Q: What chemical problem does this site pose? The target is a Flavobacteriaceae protein containing an acyl-ACP thioesterase N-terminal hotdog domain, and the binder has 82 residues.

Target: MHKKIFSFQLTITKDVIDVLNHVNNVYYLQWVQNAAQKHWDLLSTSDLNNKYVWIVLRHEIDYLYAVKLNDEITINTWIENIYGVKSERIVEIKKGNKLVAKAKTTWCLLDKKTMKPIRIPSEIIKLFKAV

Starting binder: MSDFQEKILEAVEELQRIFKEAFGNATLKRMTVEVSIDEDEATITLYFQVKNGKVKATFTFNLDDFDKKEFIRYFLHIRELR

Here is the predicted structure of the unmutated complex.
Amino acid sequence: MHKKIFSFQLTITKDVIDVLNHVNNVYYLQWVQNAAQKHWDLLSTSDLNNKYVWIVLRHEIDYLYAVKLNDEITINTWIENIYGVKSERIVEIKKGNKLVAKAKTTWCLLDKKTMKPIRIPSEIIKLFKAV
Amino acid sequence: MSDFQEKILEAVEELQRIFKEAFGNATLKRMTVEVSIDEDEATITLYFQVKNGKVKATFTFNLDDFDKKEFIRYFLHIRELR
């Protein structure tokens, strides 16, 4: 799948720092979920959001290096695979060129009226493709 | 599904807090979250590096009945990674 990368930056502030002056790891998960939401918000429409909702089936997060107060991080995300009712999203969190955390999230598309899994329609697949 | 996502975040936060209080110098290396849509359950697994080894903590809870107080009763069991 030809990936379309969505990216944004943030600066580490005091509100996410624990008593050891490291980022509380819960915020990495929050950033992973926010990255997916921001990317979907960019691509989606009110019509799609009236028909469908995404739920998480699985997160897998590897924590590679600590990040500190005032560090600037870049969050990169893309859909790696789409199959049936599922999509697999990658999130990479970097400080400069250093990969500090990496996540794989499996999302499932639900029909909003029935709340049951539904095959990802081609119109959604096209939104995630670069071409 | 912000309600599922928020409940997962709350569960992860509480598990990390409890685990770090129990083991002090633990470093979280990996986390997995698995959700069973059919059973409306989530399973969180935290993998920590501690001074002389590795600790895996696994917790399963119902997403509709999530109760932060129930996590106080769970102590981590030392388990080998498979």
């Amino acid at each position: 799948m030809h990936k379309k990368i969505f990216s944004f930056q943030l600066t580490i502030t005091k509100d996410v720092i624990d008593v050891l002056n490291h980022v509380n790891n819960v915020y990495y998960l929050q950033w992973v979920q926010n990255a997916a939401q921001k990317h979907w918000d960019l691509l989606s429409t009110s019509d799609l959001n009236n028909k469908y909702v995404w739920i998480v089936l699985r997160h897998e997060i590897d924590y590679l290096y600590a990040v500190k107060l005032n560090d600037e991080i870049t969050i990169n995300t893309w859909i790696e695979n789409i199959y049936g009712v599922k999509s697999e999203r990658i999130v990479e969190i970097k400080k400069g060129n250093k990969l500090v955390a990496k996540a794989k999230t499996t999302w499932c598309l639900l029909d909003k009226k029935t709340m049951k899994p539904i095959r990802i329609p081609s119109e959604i697949i096209k939104l995630f493709k670069a071409v | 599904m912000s309600d599922f996502q928020e409940k997962i975040l709350e569960a992860v936060e509480e598990l990390q807090r409890i685990f770090k209080e129990a083991f002090g110098n633990a470093t979280l290396k990996r986390m997995t979250v698995e959700v069973s849509i059919d059973e409306d359950e989530a399973t969180i697994t935290l993998y920590f590096q501690v001074k002389n080894g590795k600790v895996k903590a696994t917790f399963t809870f119902n997403l509709d009945d999530f109760d932060k107080k129930e996590f106080i009763r769970y102590f981590l069991h030392i388990r080998e990674l498979r």

A: The site combines a strand edge, whose backbone needs hydrogen-bond partners, with a partly greasy helix and charges of both signs. The binder pairs its first strand with that edge and lays its first helix against the target's. Every structure and binding outcome here is computationally predicted, not measured.

Q: Binder Glu34 packs against target Arg58 and forms a salt bridge with it. How does Glu34Met look for binding?

A: Unremarkable, with predicted binding about unchanged. Methionine keeps the packing without the charge, so the salt bridge seems dispensable. The starting design remains the incumbent, the best so far.

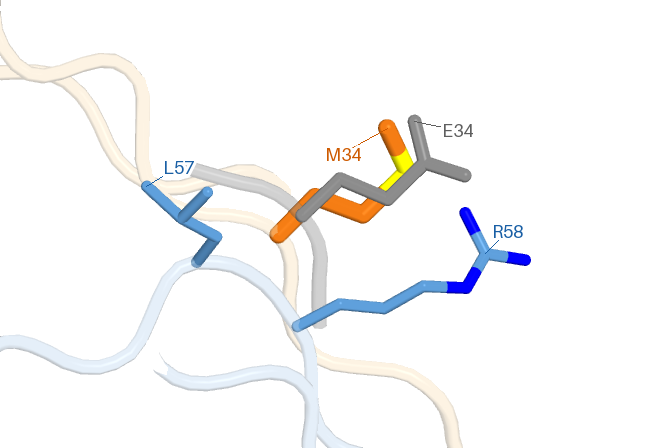
Glu34Met beside target Leu57 and Arg58, with the old side chain gray, the new one orange and target residues blue. Throughout, dashed lines are the polar contacts of just the one model drawn; some don't hold up in repeat predictions, and the text doesn't count them.

Q: Binder Val35 touches target Val56 and Leu57, pairing with Leu57's backbone. Can Val35Ile with Glu34Asp, at the Arg58 contact, out-bind the incumbent?

A: Yes, it is predicted to, and both substitutions carry forward. Each keeps its partners, while binder Met31 loses side-chain contact with target Ile61. A shorter acid or a larger hydrophobe may fit more snugly, but neither is tested alone.

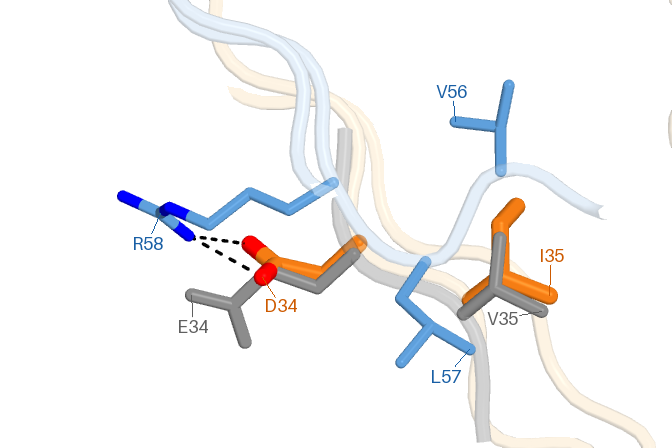
Val35Ile and Glu34Asp with target Val56, Leu57 and Arg58.

Q: Binder Asn25, in a loop, has no steady target contact; Met31 touches target Leu29 and pairs with Ile61's backbone. Is Asn25Pro with Met31Ala a better, worse or equivalent binder?

A: Far worse, as predicted, with no reliable binding arrangement emerging. Proline may distort the loop, and alanine removes hydrophobic bulk.

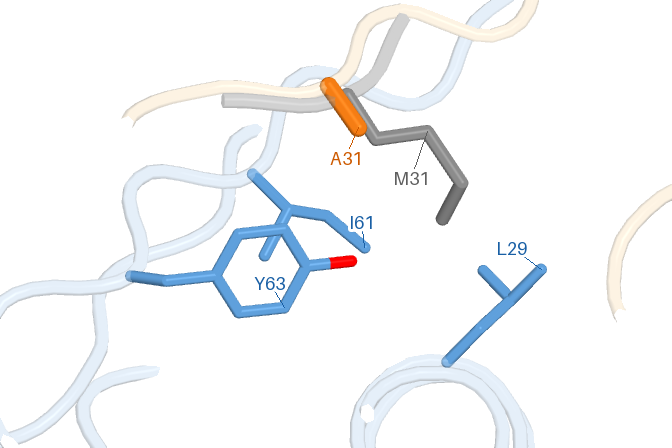
Met31Ala with target Leu29, Ile61 and Tyr63.

Q: Is Met31Ala alone, at that same Leu29 and Ile61 contact, worse at binding?

A: Yes, it is predicted to be worse. Alanine keeps the backbone bond and touches target Tyr63, but loses Leu29. The binder shifts, and its helix loses hydrogen bonds to target Asn24 and Asn25. Methionine's reach probably anchors it. This milder decline suggests Pro25 added damage earlier.

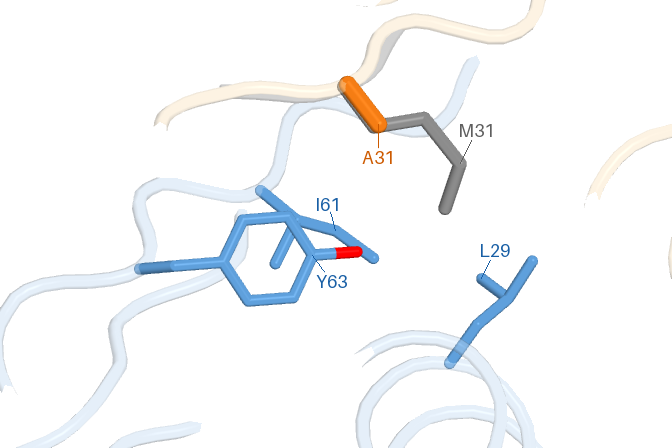
Met31Ala alone, with target Leu29, Ile61 and Tyr63.

Q: Binder Ile37 rests on target Ile55. How would you rate Ile37Pro together with Met31Ala?

A: Harmful to binding, most likely. Proline only grazes Ile55, and Ala31 again touches target Tyr63 instead of Leu29. Met31Ala alone could account for the decline.

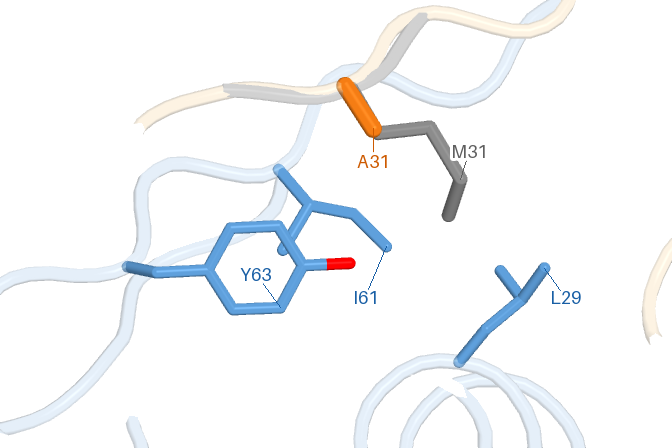
Met31Ala with target Leu29, Ile61 and Tyr63.

Q: Binder Val55, on the third strand, makes no steady target contact. How does Val55Tyr look?

A: Very promising: predicted binding improves greatly, and this becomes the incumbent. Tyrosine makes no steady contact either, and binder Glu13 loses its hydrogen bond to target Asn24. The contacts don't explain the gain; the ring might stabilize the binder's own fold.

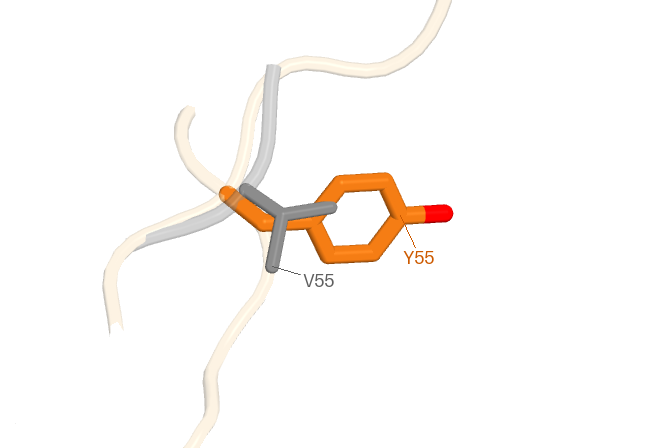
Val55Tyr, with no target residue close enough to draw.

Q: Binder Val12 touches target Val26, and Asp34 bridges to target Arg58. Can Val12Leu with Asp34Pro beat the incumbent?

A: No, it falls short in the predictions. Leucine keeps Val26, but proline only brushes target Leu57 and Arg58. Binder Lys20 also loses a salt bridge to target Asp18. Since methionine was tolerated at 34, I suspect proline's poor fit in a strand more than the lost charge, though Leu12 may contribute.

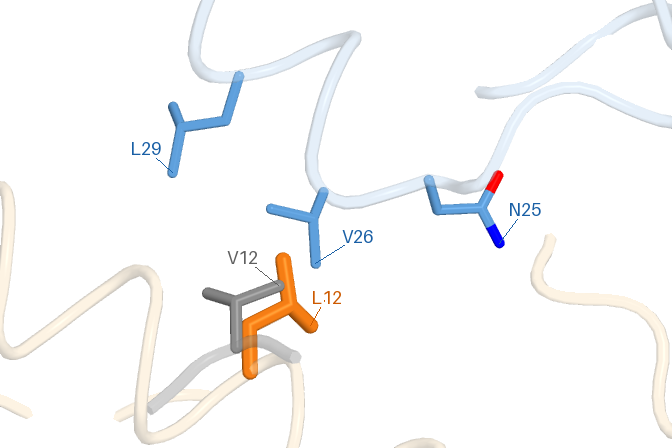
Val12Leu with target Asn25, Val26 and Leu29.

Q: Binder Gln5 lies against target Gln33, and Met31 against target Leu29. Evaluate Gln5Leu with Met31Ala: better, worse or equivalent?

A: A far worse predicted binder. Leu5 keeps Gln33, while Ala31 again gives up Leu29 for target Tyr63. That lost hydrophobic packing is the likeliest cause.

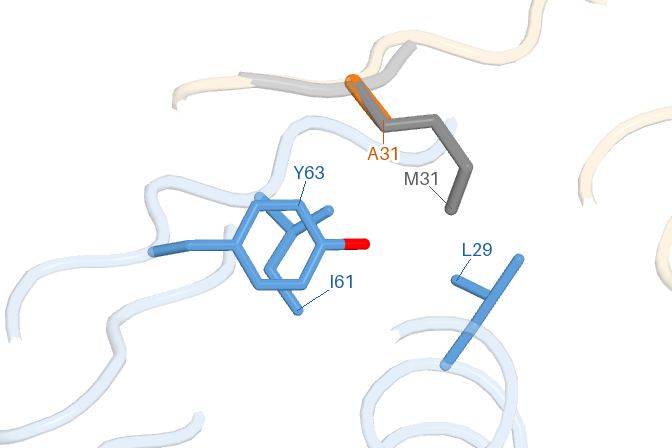
Met31Ala with target Leu29, Ile61 and Tyr63.

Q: Binder Leu28 touches target Asn25 and Tyr63; Val33 packs against target His59 and pairs with its backbone. Is Leu28Met with Val33Leu worse at binding?

A: Yes, much worse by prediction. Met28 keeps only Tyr63. Leu33 retains His59, but the binder's helix contacts rearrange, with Leu9 and Val12 leaving target Val26. A bulkier residue at 33 may displace the helix, though either substitution could be responsible.

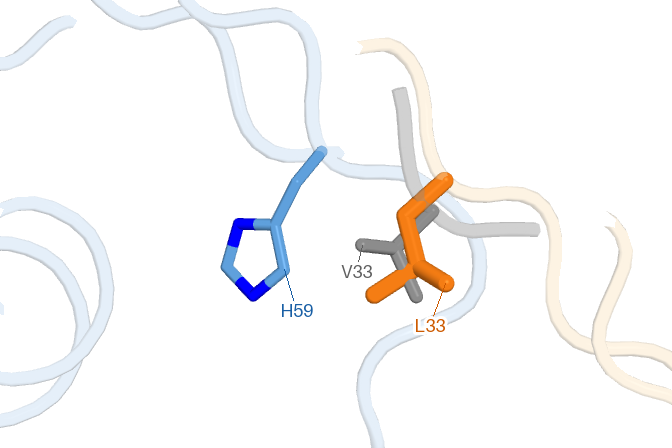
Val33Leu with target His59.

Q: Binder Ile8 grazes target Leu29, and Leu9 covers target Val26, Leu29 and Gln30. How do you rate Ile8Phe with Leu9Trp?

A: Probably harmful to binding. Phe8 now packs against Leu29, and Trp9 adds target Gln33, which binder Gln5 loses. Two rigid rings may crowd the helices despite touching more.

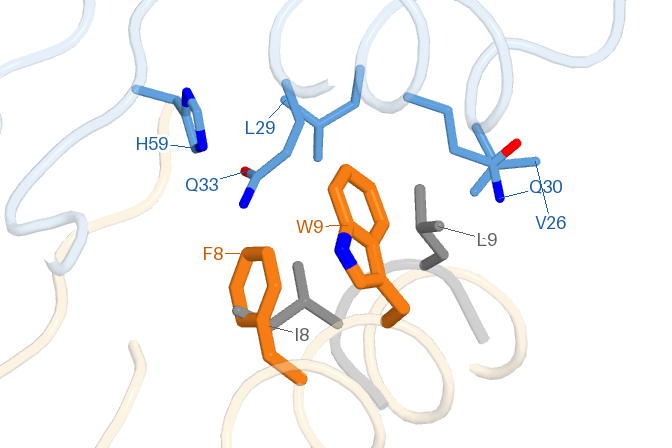
Leu9Trp and Ile8Phe with target Val26, Leu29, Gln30, Gln33 and His59.

Q: How does Gln5Leu alone look, at the contact with target Gln33?

A: Unremarkable; modelled binding is about the same, so it is not kept. Leucine adds target Leu29 and binder Glu13 regains target Asn24, but the salt bridge to target Asp18 disappears. These changes may cancel.

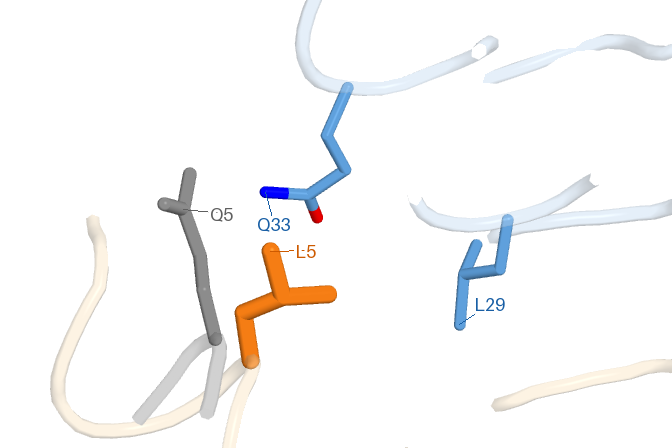
Gln5Leu with target Leu29 and Gln33.

Q: Binder Arg30 bridges to target Glu60 and Asp62, though it lies near the like-charged Arg58. Val33 sits on target His59. Can Arg30Val with Val33Ile out-bind the incumbent?

A: No, it is predicted to fall far short, with no dependable placement on the target. Valine cannot pair with the acids, and isoleucine may crowd position 33; their effects aren't separated.

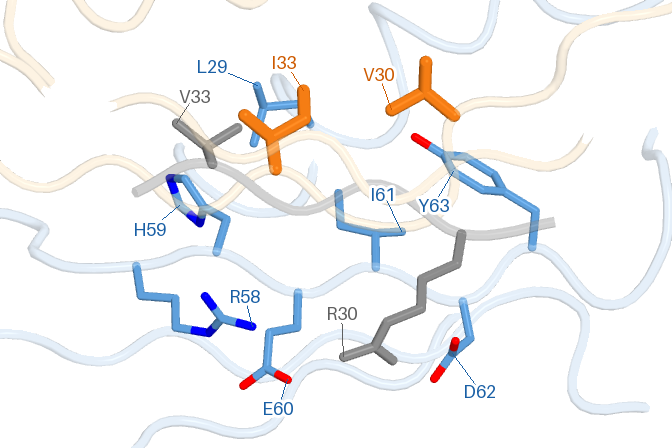
Arg30Val and Val33Ile, laid onto the incumbent's pose, with target Leu29 and Arg58 through Tyr63.

Q: Binder Thr32 lies against target Arg58 and Glu60. Is Thr32Ile better, worse or equivalent?

A: A worse binder, according to the prediction. Isoleucine touches the same pair, but binder Leu9 slips off target Val26 and Gln30. A larger, greasy side chain probably suits those charged neighbours poorly.

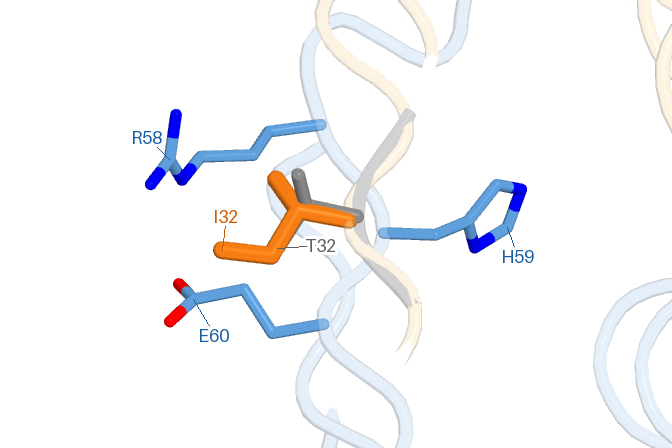
Thr32Ile with target Arg58, His59 and Glu60.

Q: Is Val33Thr, at the contact with target His59, worse at binding?

A: Yes, far worse in the model. The backbone bond survives, but side-chain packing on His59 goes, and binder Leu9 and Val12 leave target Val26. Threonine is nearly valine's shape, so the position apparently needs a nonpolar group.

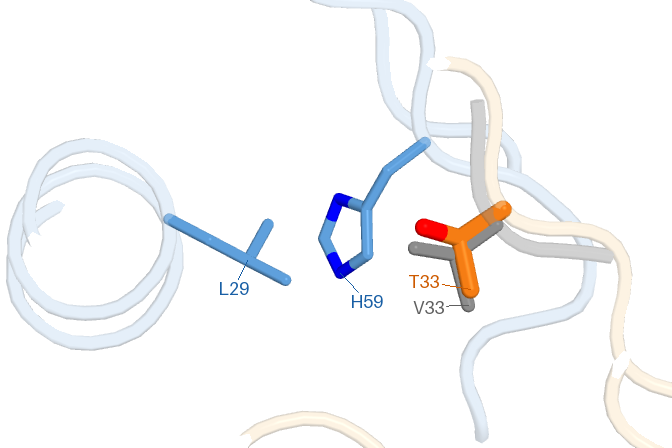
Val33Thr with target Leu29 and His59.

Q: Binder Lys29 pairs through its backbone with target Tyr63. How do you rate Lys29Arg?

A: Neutral for binding, most likely, and not kept. Arginine preserves the bond, as expected when the backbone does the work.

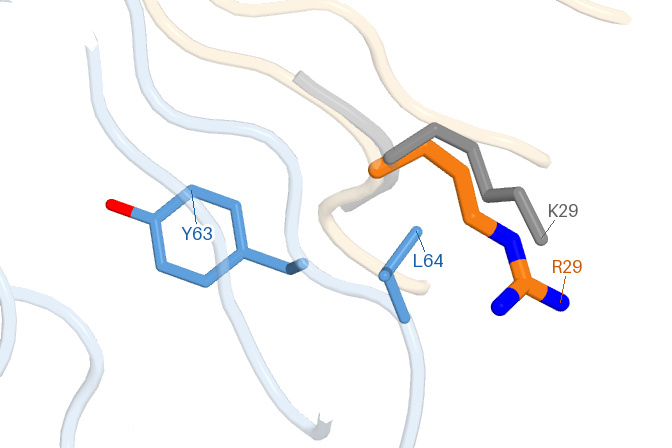
Lys29Arg with target Tyr63 and Leu64.

Q: Binder Leu28 touches target Asn25 and Tyr63, and Met31 touches target Leu29. How does Leu28His with Met31Gln look?

A: Very poor: predicted binding deteriorates sharply, and no trustworthy complex emerges. Both substitutions put polar groups where hydrophobes packed, which probably costs hydration without repaying it.

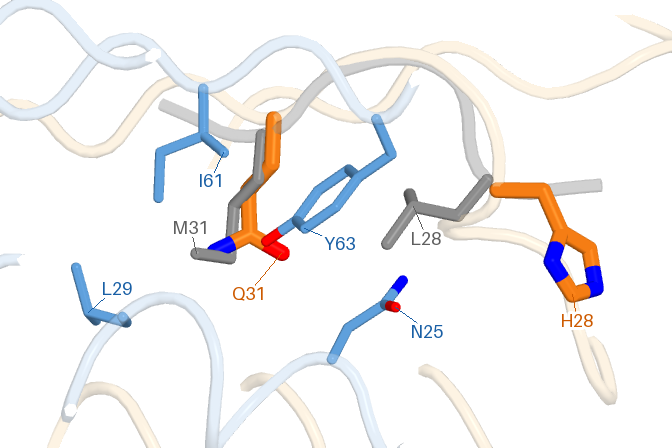
Met31Gln and Leu28His with target Asn25, Leu29, Ile61 and Tyr63.

Q: Binder Gln5 touches target Gln33, and Leu9 touches target Val26, Leu29 and Gln30. Can Gln5Leu with Leu9Met out-bind the incumbent?

A: Yes, the prediction says it can, and both carry forward. Leu5 spans target Leu29, Gln30 and Gln33; Met9 keeps its partners and adds target Tyr27. Since Gln5Leu alone tied, flexible methionine probably makes the difference, perhaps in concert with Leu5.

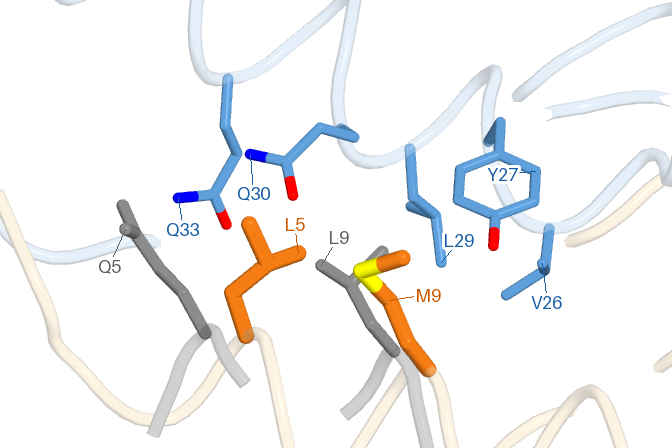
Leu9Met and Gln5Leu with target Val26, Tyr27, Leu29, Gln30 and Gln33.

Q: Binder Met1 now rests on target Ala36, Gln37 and Trp107, and Thr32 on target Arg58 and Glu60. Evaluate Met1Asp with Thr32Ile.

A: A much worse predicted binder. Asp1 finds no steady contact, Ile32 keeps its neighbours, and the binder shifts. Thr32Ile was already unfavorable, and a charge facing a largely nonpolar patch probably compounds it.

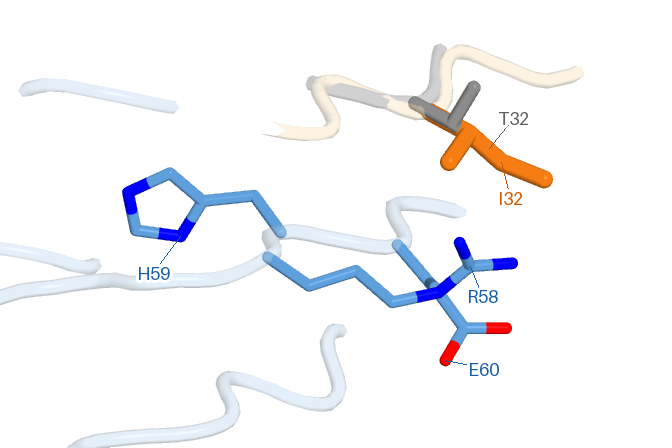
Thr32Ile with target Arg58, His59 and Glu60.

Q: Binder Leu5 covers target Leu29, Gln30 and Gln33. Is Leu5His with Thr32Ser, beside target Arg58 and Glu60, worse at binding?

A: No, it is predicted to be equivalent, so the incumbent stays. His5 keeps those partners and hydrogen-bonds to Gln30, while Ser32 only skims target Arg58, His59 and Glu60. Both may be tolerated, or a gain may offset a loss.

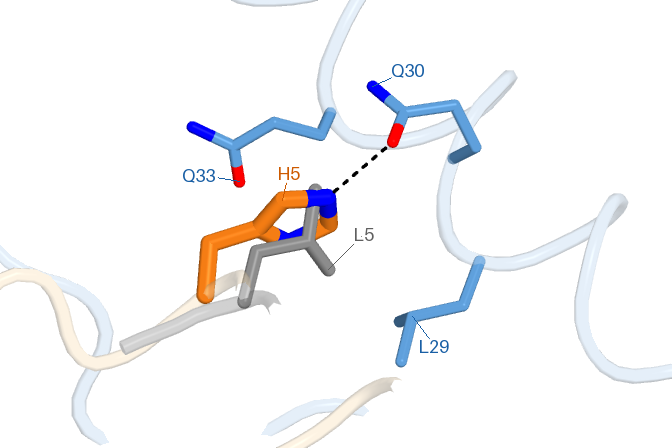
Leu5His with target Leu29, Gln30 and Gln33.

Q: Which design is best overall?

A: The one carrying Gln5Leu, Leu9Met, Glu34Asp, Val35Ile and Val55Tyr. It is predicted to bind far better than the start, with a confidently modelled interface.

Final binder: MSDFLEKIMEAVEELQRIFKEAFGNATLKRMTVDISIDEDEATITLYFQVKNGKYKATFTFNLDDFDKKEFIRYFLHIRELR

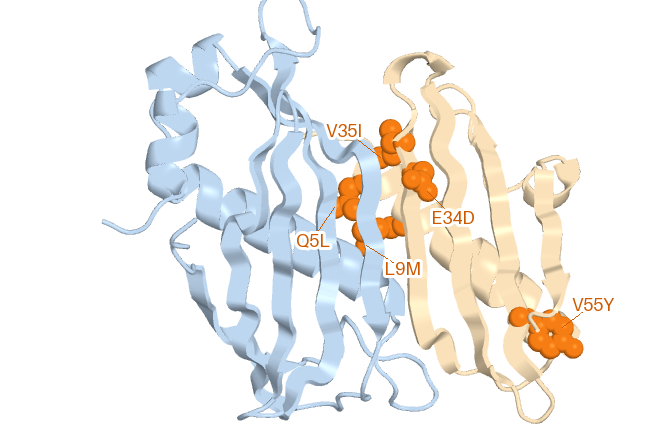
The whole final complex, target pale blue and binder pale orange, with side chains that differ from the start as orange spheres.

Q: What does this target want from a binder?

A: The predictions favor a strand whose positions 29, 31, 33 and 35 pair with the backbone of target Tyr63, Ile61, His59 and Leu57. Single substitutions support a long hydrophobe at binder 31, reaching target Leu29, and nonpolar valine at 33. Binder 32 prefers a small polar residue to isoleucine, while 29 accepts either lysine or arginine, and 34 need not be charged.

Paired substitutions suggest, less firmly, keeping binder Leu28 against target Tyr63, Arg30 against target Glu60 and Asp62, Asp34 with Ile35, and Met1 against target Trp107. On the binder's helix, flexible methionine at 9 is favored, and 5 appears tolerant. Binder Tyr55 helps greatly in the predictions without steady target contact.

The predictions disfavor shrinking 31, making 33 polar or greasing 32. Every variant with a new proline, a larger residue at 33, or aromatic rings at both 8 and 9 also fares worse, though always with more than one substitution involved.